Biochemist: The target is a helix-turn-helix transcriptional regulator from Alphaproteobacteria, with this sequence: MVSFQSDPAHVDRAFFALSNATRRGMTEMLLREGEKPMRELARPFGISLPGAMKHIGVLQEAGIVSCRRQGRENLCSVDAGALQTAAGWFEFHARFWSVSFERLGKVLAEKKKK

The starting minibinder is: QLSEELLLVIAEAMIYLALRAFEEGDLEEAKKHIKEAYAFFKRNGLEPPEKLERLMEVLSNEESSDEEIEEAFKELAQ

Predicted complex (target, then binder):
Amino acid sequence: MVSFQSDPAHVDRAFFALSNATRRGMTEMLLREGEKPMRELARPFGISLPGAMKHIGVLQEAGIVSCRRQGRENLCSVDAGALQTAAGWFEFHARFWSVSFERLGKVLAEKKKK
Amino acid sequence: QLSEELLLVIAEAMIYLALRAFEEGDLEEAKKHIKEAYAFFKRNGLEPPEKLERLMEVLSNEESSDEEIEEAFKELAQ
């Protein structure tokens, strides 16, 4: 199990993995429908199998998706533990953004005075 | 349950992208991600958080001030 709180590189990989709409869609599909062949992850998004493999590789590096070979197929599924760990990451970054928004609000208020 | 919790992580990523876009001053990109997150809740049968519904209402109202928009984003970030 990878500790989300003790590895900043995992934080960056989780954000990068889920910052792309195709990768979010693939993860959603796996969550709704369960384990699927990698080939079937490419079809709904209109991308080549090599393109899907690249996206899935990013999800694998983040620990969000695991794939296993079964016969001629590569079957992919979501790693629930890794996704739960990623939730803590987004909560941490939301707190960071709240501080940044306070500074922006002050700038906007100053502009209105002009 | 567990699937619902995991689906929420995807929604949180979209919310984070919206917050980042708003902080950078890209309001249109921020709105895009908020609308995407809201649609995600609906298509998966999930109840959108009250704060997300509030932000959607504020963004849809042409009379909303910059201050109201900012406050709604701040509330969502907490």
């Amino acid at each position: 199990m990878v500790s989300f709180q003790s590895d900043p590189a995992h934080v960056d990989r989780a954000f990068f993995a889920l910052s792309n709409a195709t990768r979010r869609g693939m993860t959603e599909m796996l969550l709704r429908e369960g384990e699927k062949p990698m080939r079937e992850l490419a079809r709904p998004f209109g991308i080549s199998l090599p393109g899907a493999m690249k996206h899935i590789g990013v999800l694998q590096e983040a620990g969000i998706v695991s794939c296993r070979r079964q016969g001629r197929e590569n079957l992919c599924s979501v790693d629930a533990g890794a996704l739960q760990t990623a939730a803590g990451w987004f909560e941490f970054h939301a707190r960071f953004w709240s501080v940044s928004f306070e500074r922006l609000g002050k700038v906007l208020a100053e502009k209105k005075k002009k | 349950q567990l699937s619902e919790e995991l689906l929420l992580v995807i929604a949180e990523a979209m919310i984070y992208l919206a917050l980042r876009a708003f902080e950078e001053g890209d309001l249109e990109e921020a709105k895009k991600h908020i609308k995407e997150a809201y649609a995600f809740f609906k298509r998966n049968g999930l109840e959108p958080p009250e704060k997300l519904e509030r932000l959607m209402e504020v963004l849809s109202n042409e009379e909303s001030s910059d201050e109201e928009i900012e406050e709604a984003f701040k509330e969502l970030a907490q």

All structures and binding outcomes here are computed predictions, not measurements.

Can the binder substitutions p.Leu2Arg + p.Met14Thr be regarded as beneficial in the model?

Structural biologist: Yes, they are predicted to help, and this design becomes the incumbent. On the binder's first helix, Thr14 hydrogen-bonds to target Arg24, where methionine only packed. Leu2 grazed target Ala80, while Arg2 has no lasting contact. The pose shifts, bringing binder Val9 against target Ala87 and binder Asn44 into a hydrogen bond with target Arg32. The polar contacts may contribute, but neither substitution is isolated.

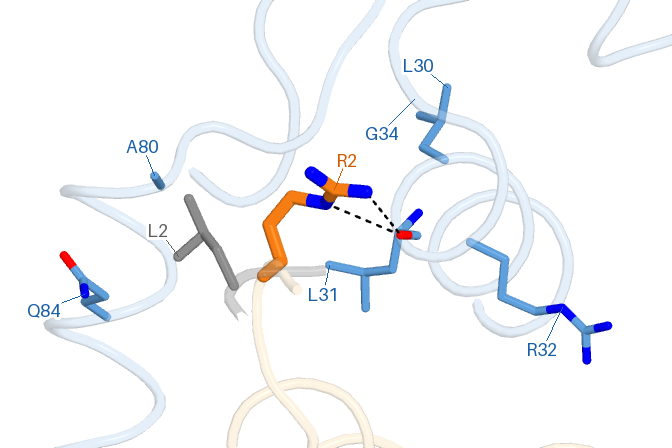
The p.Leu2Arg site near target Leu31, Ala80 and Gln84, with the old side chain gray, the new one orange and target residues blue. Only one of the repeated predictions is pictured each time, with dashes for its possible hydrogen bonds; the description keeps to bonds found in a majority of the models.

Biochemist: Does p.Arg20His + p.Glu24Tyr + p.Phe41Glu + p.Arg43Ala give the target a stronger predicted partner?

Structural biologist: No, a far weaker one is predicted, with no reliable placement. Of these binder residues, only Arg43, on the second helix, had a steady contact, a salt bridge to target Glu28. Alanine cannot make it, which may be part of the cost.

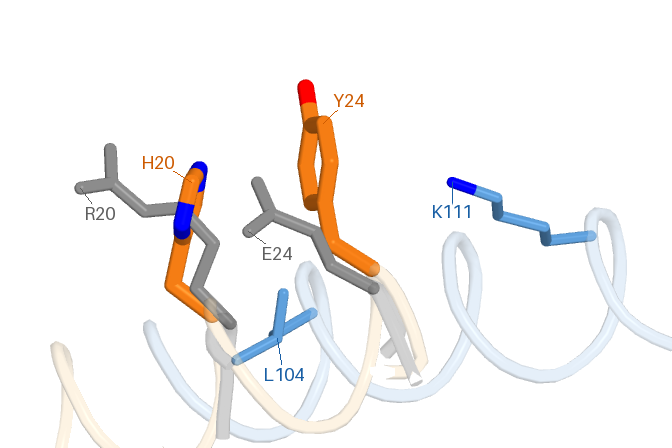
The p.Arg20His + p.Glu24Tyr sites, laid onto the earlier pose, with target Leu104 and Lys111.

Biochemist: Assess whether p.Arg20Gln + p.Glu36Arg damages modelled binding.

Structural biologist: It does; predicted binding suffers badly and the pose becomes uncertain. Binder Arg20 had no steady partner, but Glu36, on the second helix, formed a salt bridge with target Arg24. Arginine there would put like charges together, a plausible cause that this pair cannot prove.

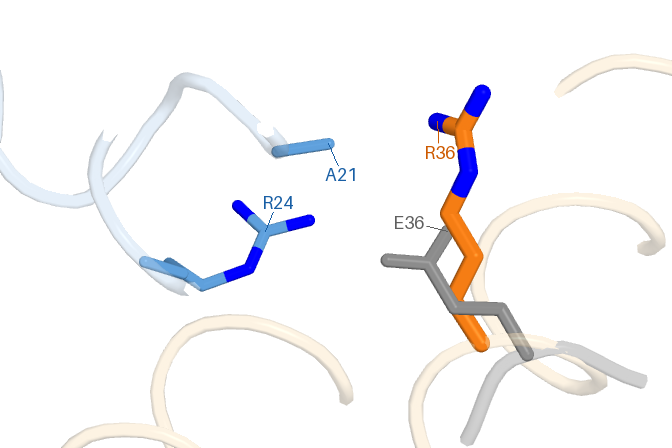
The p.Glu36Arg substitution beside target Ala21 and Arg24.

Biochemist: Is p.Leu7Lys + p.Tyr16Phe expected to benefit engagement?

Structural biologist: No, it is predicted to be highly detrimental, leaving no dependable pose. Binder Leu7 lay against target Glu28 and Leu31, and binder Tyr16 against target Phe15. Lysine brings charge to a partly greasy patch and phenylalanine drops a hydroxyl; this round cannot separate their effects.

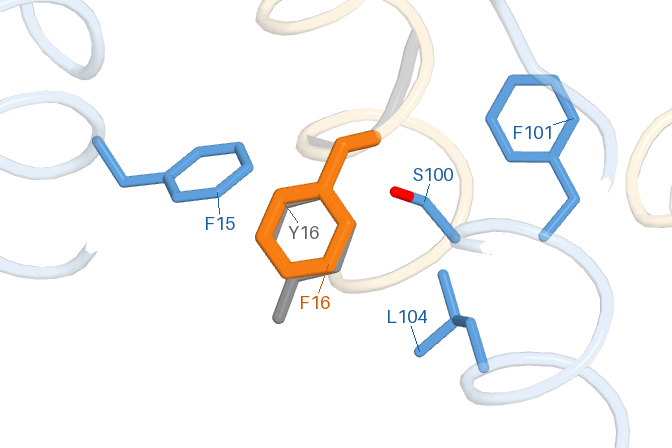
The p.Tyr16Phe site, overlaid on the earlier pose, with target Phe15, Phe101 and Leu104.

Biochemist: Could you check whether p.Ile10Trp + p.Phe40Arg + p.Arg43Lys + p.Ala77Trp models as a stronger partner than the incumbent?

Structural biologist: It models as a much weaker one, without a trustworthy pose. Binder Ile10 sat among target Arg24, Thr27 and Glu28. Binder Phe40 and Arg43 also engaged that glutamate, and Ala77, on the fourth helix, met target Phe101. The tryptophans may be too bulky, though any of the four could contribute.

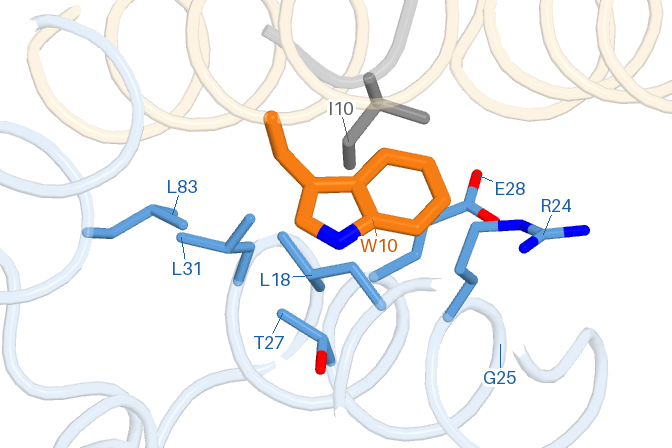
The p.Ile10Trp substitution among target Arg24, Thr27, Glu28 and Leu31.

Biochemist: Does p.Ala13Ile damage predicted binding?

Structural biologist: It doesn't; computed binding improves, and Ile13 is carried forward. On the binder's first helix, alanine reached only target Leu18, whereas isoleucine also reaches target Phe15 and Phe90. The pose shifts, adding contacts from binder Glu12 to target Phe90 and binder Tyr16 to target Phe101. The larger side chain probably fills hydrophobic space that a methyl group leaves empty.

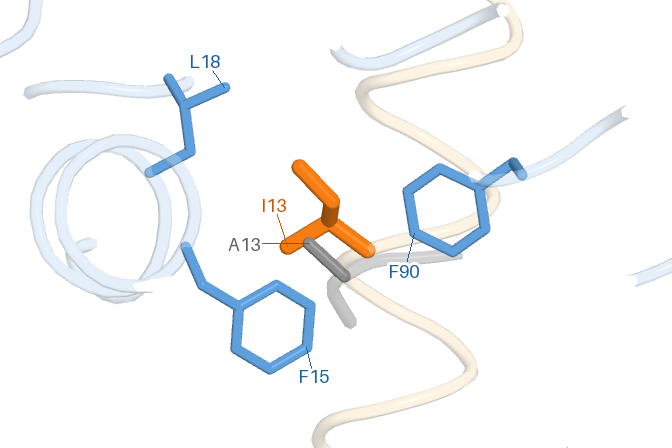
The p.Ala13Ile substitution with target Phe15, Leu18 and Phe90.

Biochemist: Can p.Glu12Arg + p.Tyr16Glu + p.Leu17Arg + p.Ala77Gly be regarded as beneficial?

Structural biologist: No, the prediction is sharply worse, and the binder's placement is unresolved. Its Glu12 touched target Phe90, its Leu17 target Ser19, and its Tyr16 target Phe15, Phe90, Phe101 and Leu104; its Ala77 no longer had a steady contact. New charges along this largely hydrophobic face are probably costly to bury.

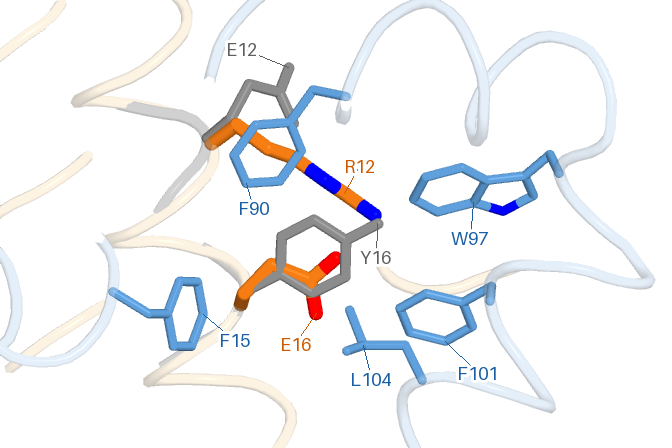
The p.Glu12Arg + p.Tyr16Glu sites, laid onto the earlier pose, with target Phe15, Phe90 and Phe101.

Biochemist: Is p.Tyr16Phe + p.Glu23His + p.His33Tyr + p.Glu71Leu expected to make a stronger partner?

Structural biologist: Yes, a stronger one is predicted, and all four join the incumbent. Binder Phe16 keeps tyrosine's contacts and adds target Ser100. Binder His23 rests against target Phe101, which glutamate only brushed. Binder position 33 still grazes target Arg24, and 71 makes no steady contact. Better packing may explain the gain, though no substitution is isolated. Since Phe16 is tolerated here, Lys7 looks the likelier culprit in their earlier pairing.

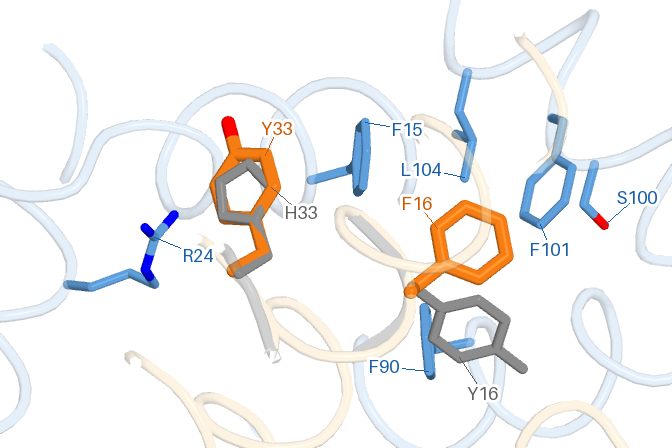
The p.Tyr16Phe + p.His33Tyr sites, with the old binder laid onto the new pose, near target Phe15, Arg24, Phe90 and Phe101.

Biochemist: Assess whether p.Leu17Val harms binding in the model.

Structural biologist: It does; modelled binding suffers greatly. Binder Leu17 spanned target Phe15 and Ser19, but valine keeps only the serine, and binder Ile10 loses target Glu28. Valine seems too short to reach the aromatic ring, and its branching near the backbone suits helices less well.

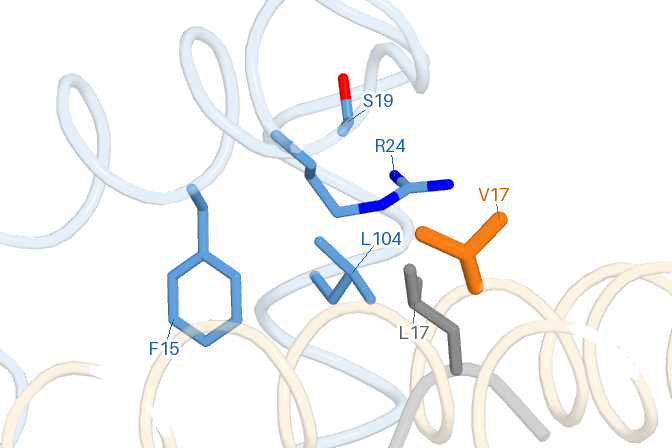
The p.Leu17Val substitution near target Phe15 and Ser19.

Biochemist: Would p.Glu5Ser + p.Asn44Phe count as beneficial?

Structural biologist: No, it is computed to be very detrimental. Binder position 5 merely trades a glancing contact with target Gln84 for one with Ala87. Binder Asn44 hydrogen-bonded to target Glu28; phenylalanine lies against target Glu28 and Arg32 but cannot supply that bond. Binder Leu7 and Ile10 also lose the glutamate, and binder Val9 loses target Leu83, so the bond may help seat the binder.

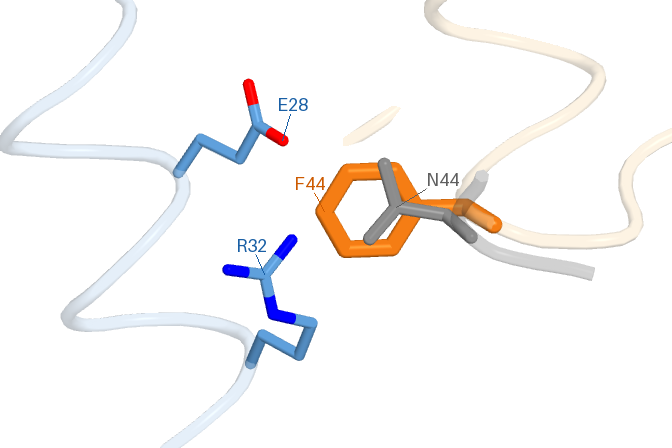
The p.Asn44Phe substitution beside target Glu28 and Arg32.

Biochemist: Does p.Glu5Arg + p.Leu6Tyr + p.Leu17Pro + p.Leu19Glu yield a stronger predicted partner?

Structural biologist: No, a far weaker one in the model, with no credible pose. Binder Glu5 was peripheral, but Leu6 nestled among target Leu31, Ala80, Leu83 and Gln84. Binder Leu17 met target Phe15 and Ser19, and binder Leu19 met target Phe101. Replacing these leucines probably disrupts packing, and proline may also distort the first helix.

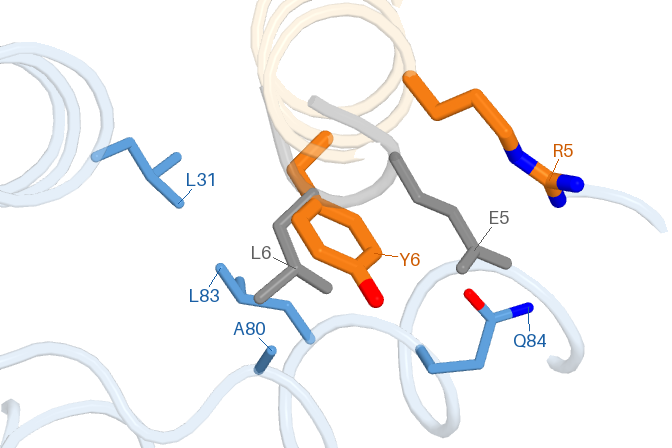
The p.Leu6Tyr + p.Glu5Arg sites with target Leu31, Ala80, Leu83 and Gln84.

Biochemist: Does p.Glu12Phe damage computed binding?

Structural biologist: It doesn't; predicted binding is about the same, so the incumbent keeps Glu12. The glutamate skimmed target Phe90, whereas phenylalanine presses against target Phe90 and Trp97, and binder Val9 gains target Ala86. The contacts don't explain why this extra packing brings no advantage.

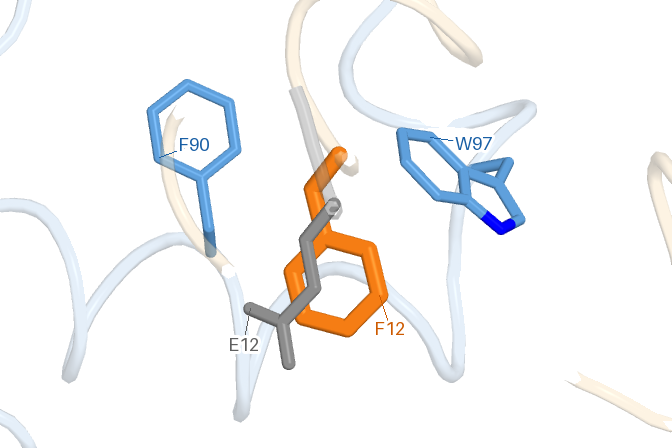
The p.Glu12Phe substitution with target Phe90 and Trp97.

Biochemist: Can p.Leu7Ile be regarded as beneficial?

Structural biologist: No, it brings a large predicted loss. Binder Leu7 touched target Glu28 and Leu31, while isoleucine retains only the latter. The two are isomers, so shape probably matters here beyond hydrophobicity, although the lost contact hardly explains the size of the drop.

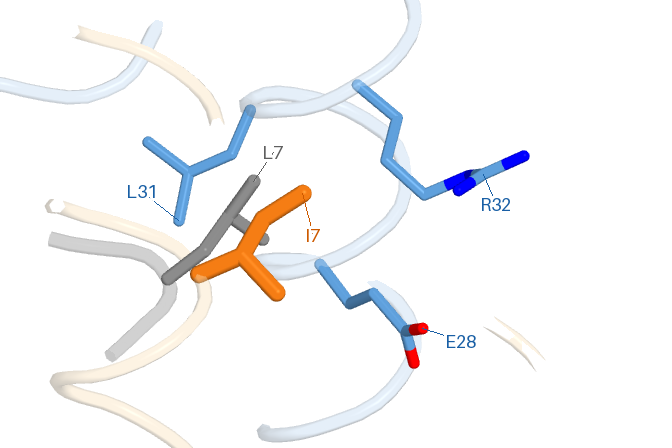
The p.Leu7Ile substitution near target Glu28, Leu31 and Arg32.

Biochemist: Could you check whether p.Leu7Phe + p.Phe40Asn models as a stronger partner?

Structural biologist: It models as a far weaker one. Binder Phe7 keeps target Glu28 and Leu31 and adds Arg32, while binder Asn40 hydrogen-bonds to target Glu28 in place of the ring's packing. Those contacts offer no obvious explanation. An awkward fit at 7 or reduced burial at 40 is possible.

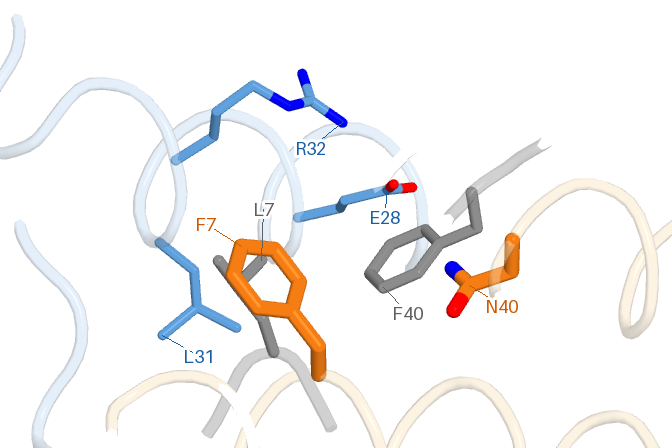
The p.Leu7Phe + p.Phe40Asn substitutions with target Glu28, Leu31 and Arg32.

Biochemist: Assess whether p.Leu17Tyr damages modelled binding.

Structural biologist: It does; predicted binding suffers, though less than with valine. Tyrosine keeps target Phe15 and Ser19 and hydrogen-bonds to the backbone of the former. Binder Ser3 gains a hydrogen bond to target Leu31's backbone, and binder Phe16 reaches target Leu108. However, binder Val9 loses target Leu83 and binder Ile10 loses target Glu28. Accommodating the ring may loosen packing further along the helix.

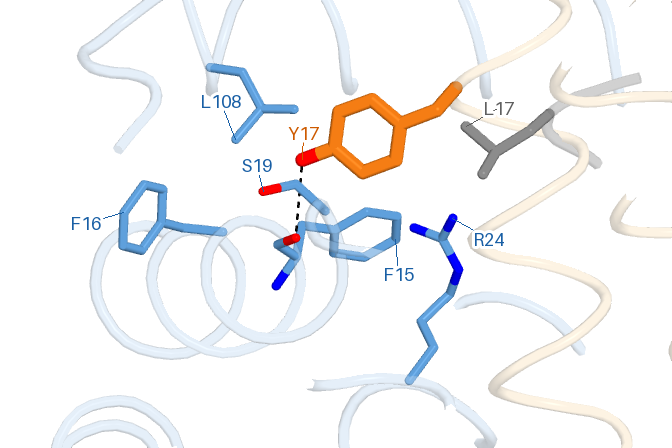
The p.Leu17Tyr substitution with target Phe15, Ser19 and Leu108.

Biochemist: Is p.Leu6Val expected to benefit engagement?

Structural biologist: No, it is predicted to be detrimental. Binder Val6 keeps target Leu31, Ala80 and Leu83 but misses Gln84, and binder Leu7 and Ile10 both lose target Glu28. Leucine's reach probably helps position this end of the first helix.

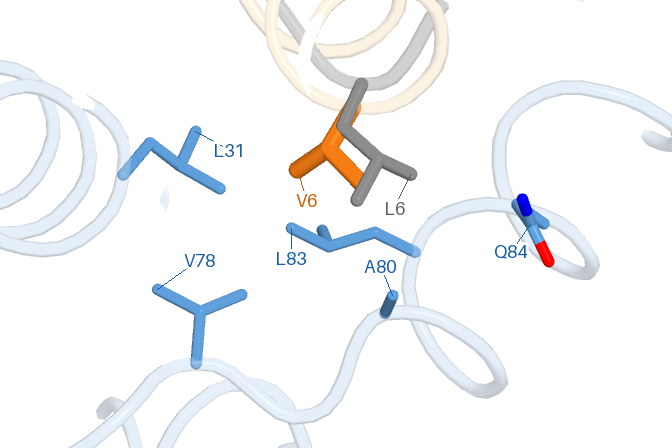
The p.Leu6Val substitution among target Leu31, Ala80, Leu83 and Gln84.

Biochemist: Does p.Ile10Gln + p.Glu36Asp give a stronger predicted partner than the incumbent?

Structural biologist: Yes, a stronger one in the model, and both are kept. Binder Ile10 lay against target Arg24, Thr27 and Glu28; glutamine hydrogen-bonds to that arginine's backbone and touches target Thr27 and Leu31. Binder Asp36 preserves the salt bridge to target Arg24. As the pose shifts, binder Leu8 gains target Leu104 and Leu108, and binder Val9 exchanges target Ala87 for Gln84. Binder Leu7 loses target Glu28, and binder Thr14 loses its hydrogen bond. The new seating may outweigh those losses, but neither substitution can take sole credit.

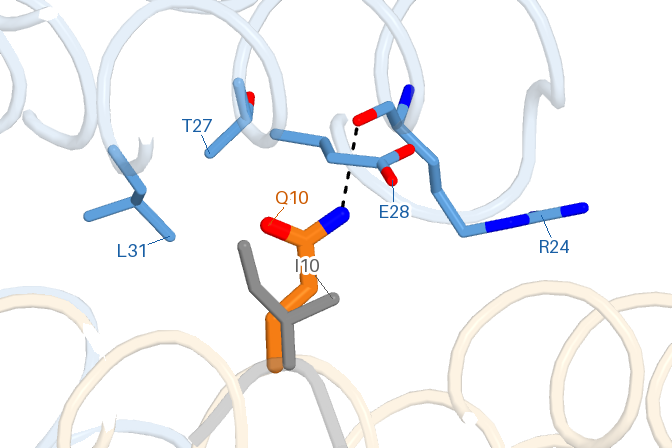
The p.Ile10Gln substitution with target Arg24, Thr27, Glu28 and Leu31.

Biochemist: Which design is best overall?

Structural biologist: This incumbent, whose predicted interface is confident and far better than the starting one. It carries p.Leu2Arg + p.Ile10Gln + p.Ala13Ile + p.Met14Thr + p.Tyr16Phe + p.Glu23His + p.His33Tyr + p.Glu36Asp + p.Glu71Leu.

Its sequence is: QRSEELLLVQAEITIFLALRAFHEGDLEEAKKYIKDAYAFFKRNGLEPPEKLERLMEVLSNEESSDEEIELAFKELAQ

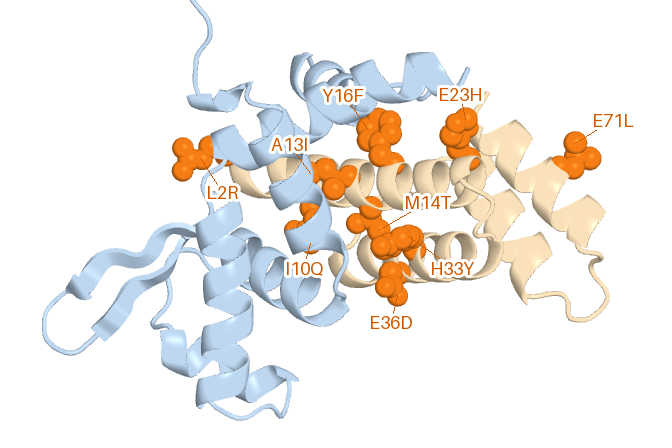
The whole final complex, with the target pale blue, the binder pale orange and side chains that differ from the start as orange spheres.

Biochemist: What does this target want from a binder?

Structural biologist: The predictions favor a closely fitted hydrophobic face on the first helix. Single substitutions support leucine at binder positions 6, 7 and 17, and isoleucine at 13. In the final pose, the first two meet target Leu31 and the other two target Leu18, while binder Phe16 lies against target Phe90 and Phe101.

They also favor matched polar partners, though that evidence comes from combined substitutions: an acid at binder position 36 for target Arg24, glutamine at 10 for that arginine's backbone, and binder Arg43 and Asn44 for target Glu28. Binder Glu12 ends up in a salt bridge with target Arg103.

The predictions argue against shortening, rebranching or enlarging those leucines, putting charge or proline into the hydrophobic face, reversing the charge at 36, and removing the polar partners of target Glu28.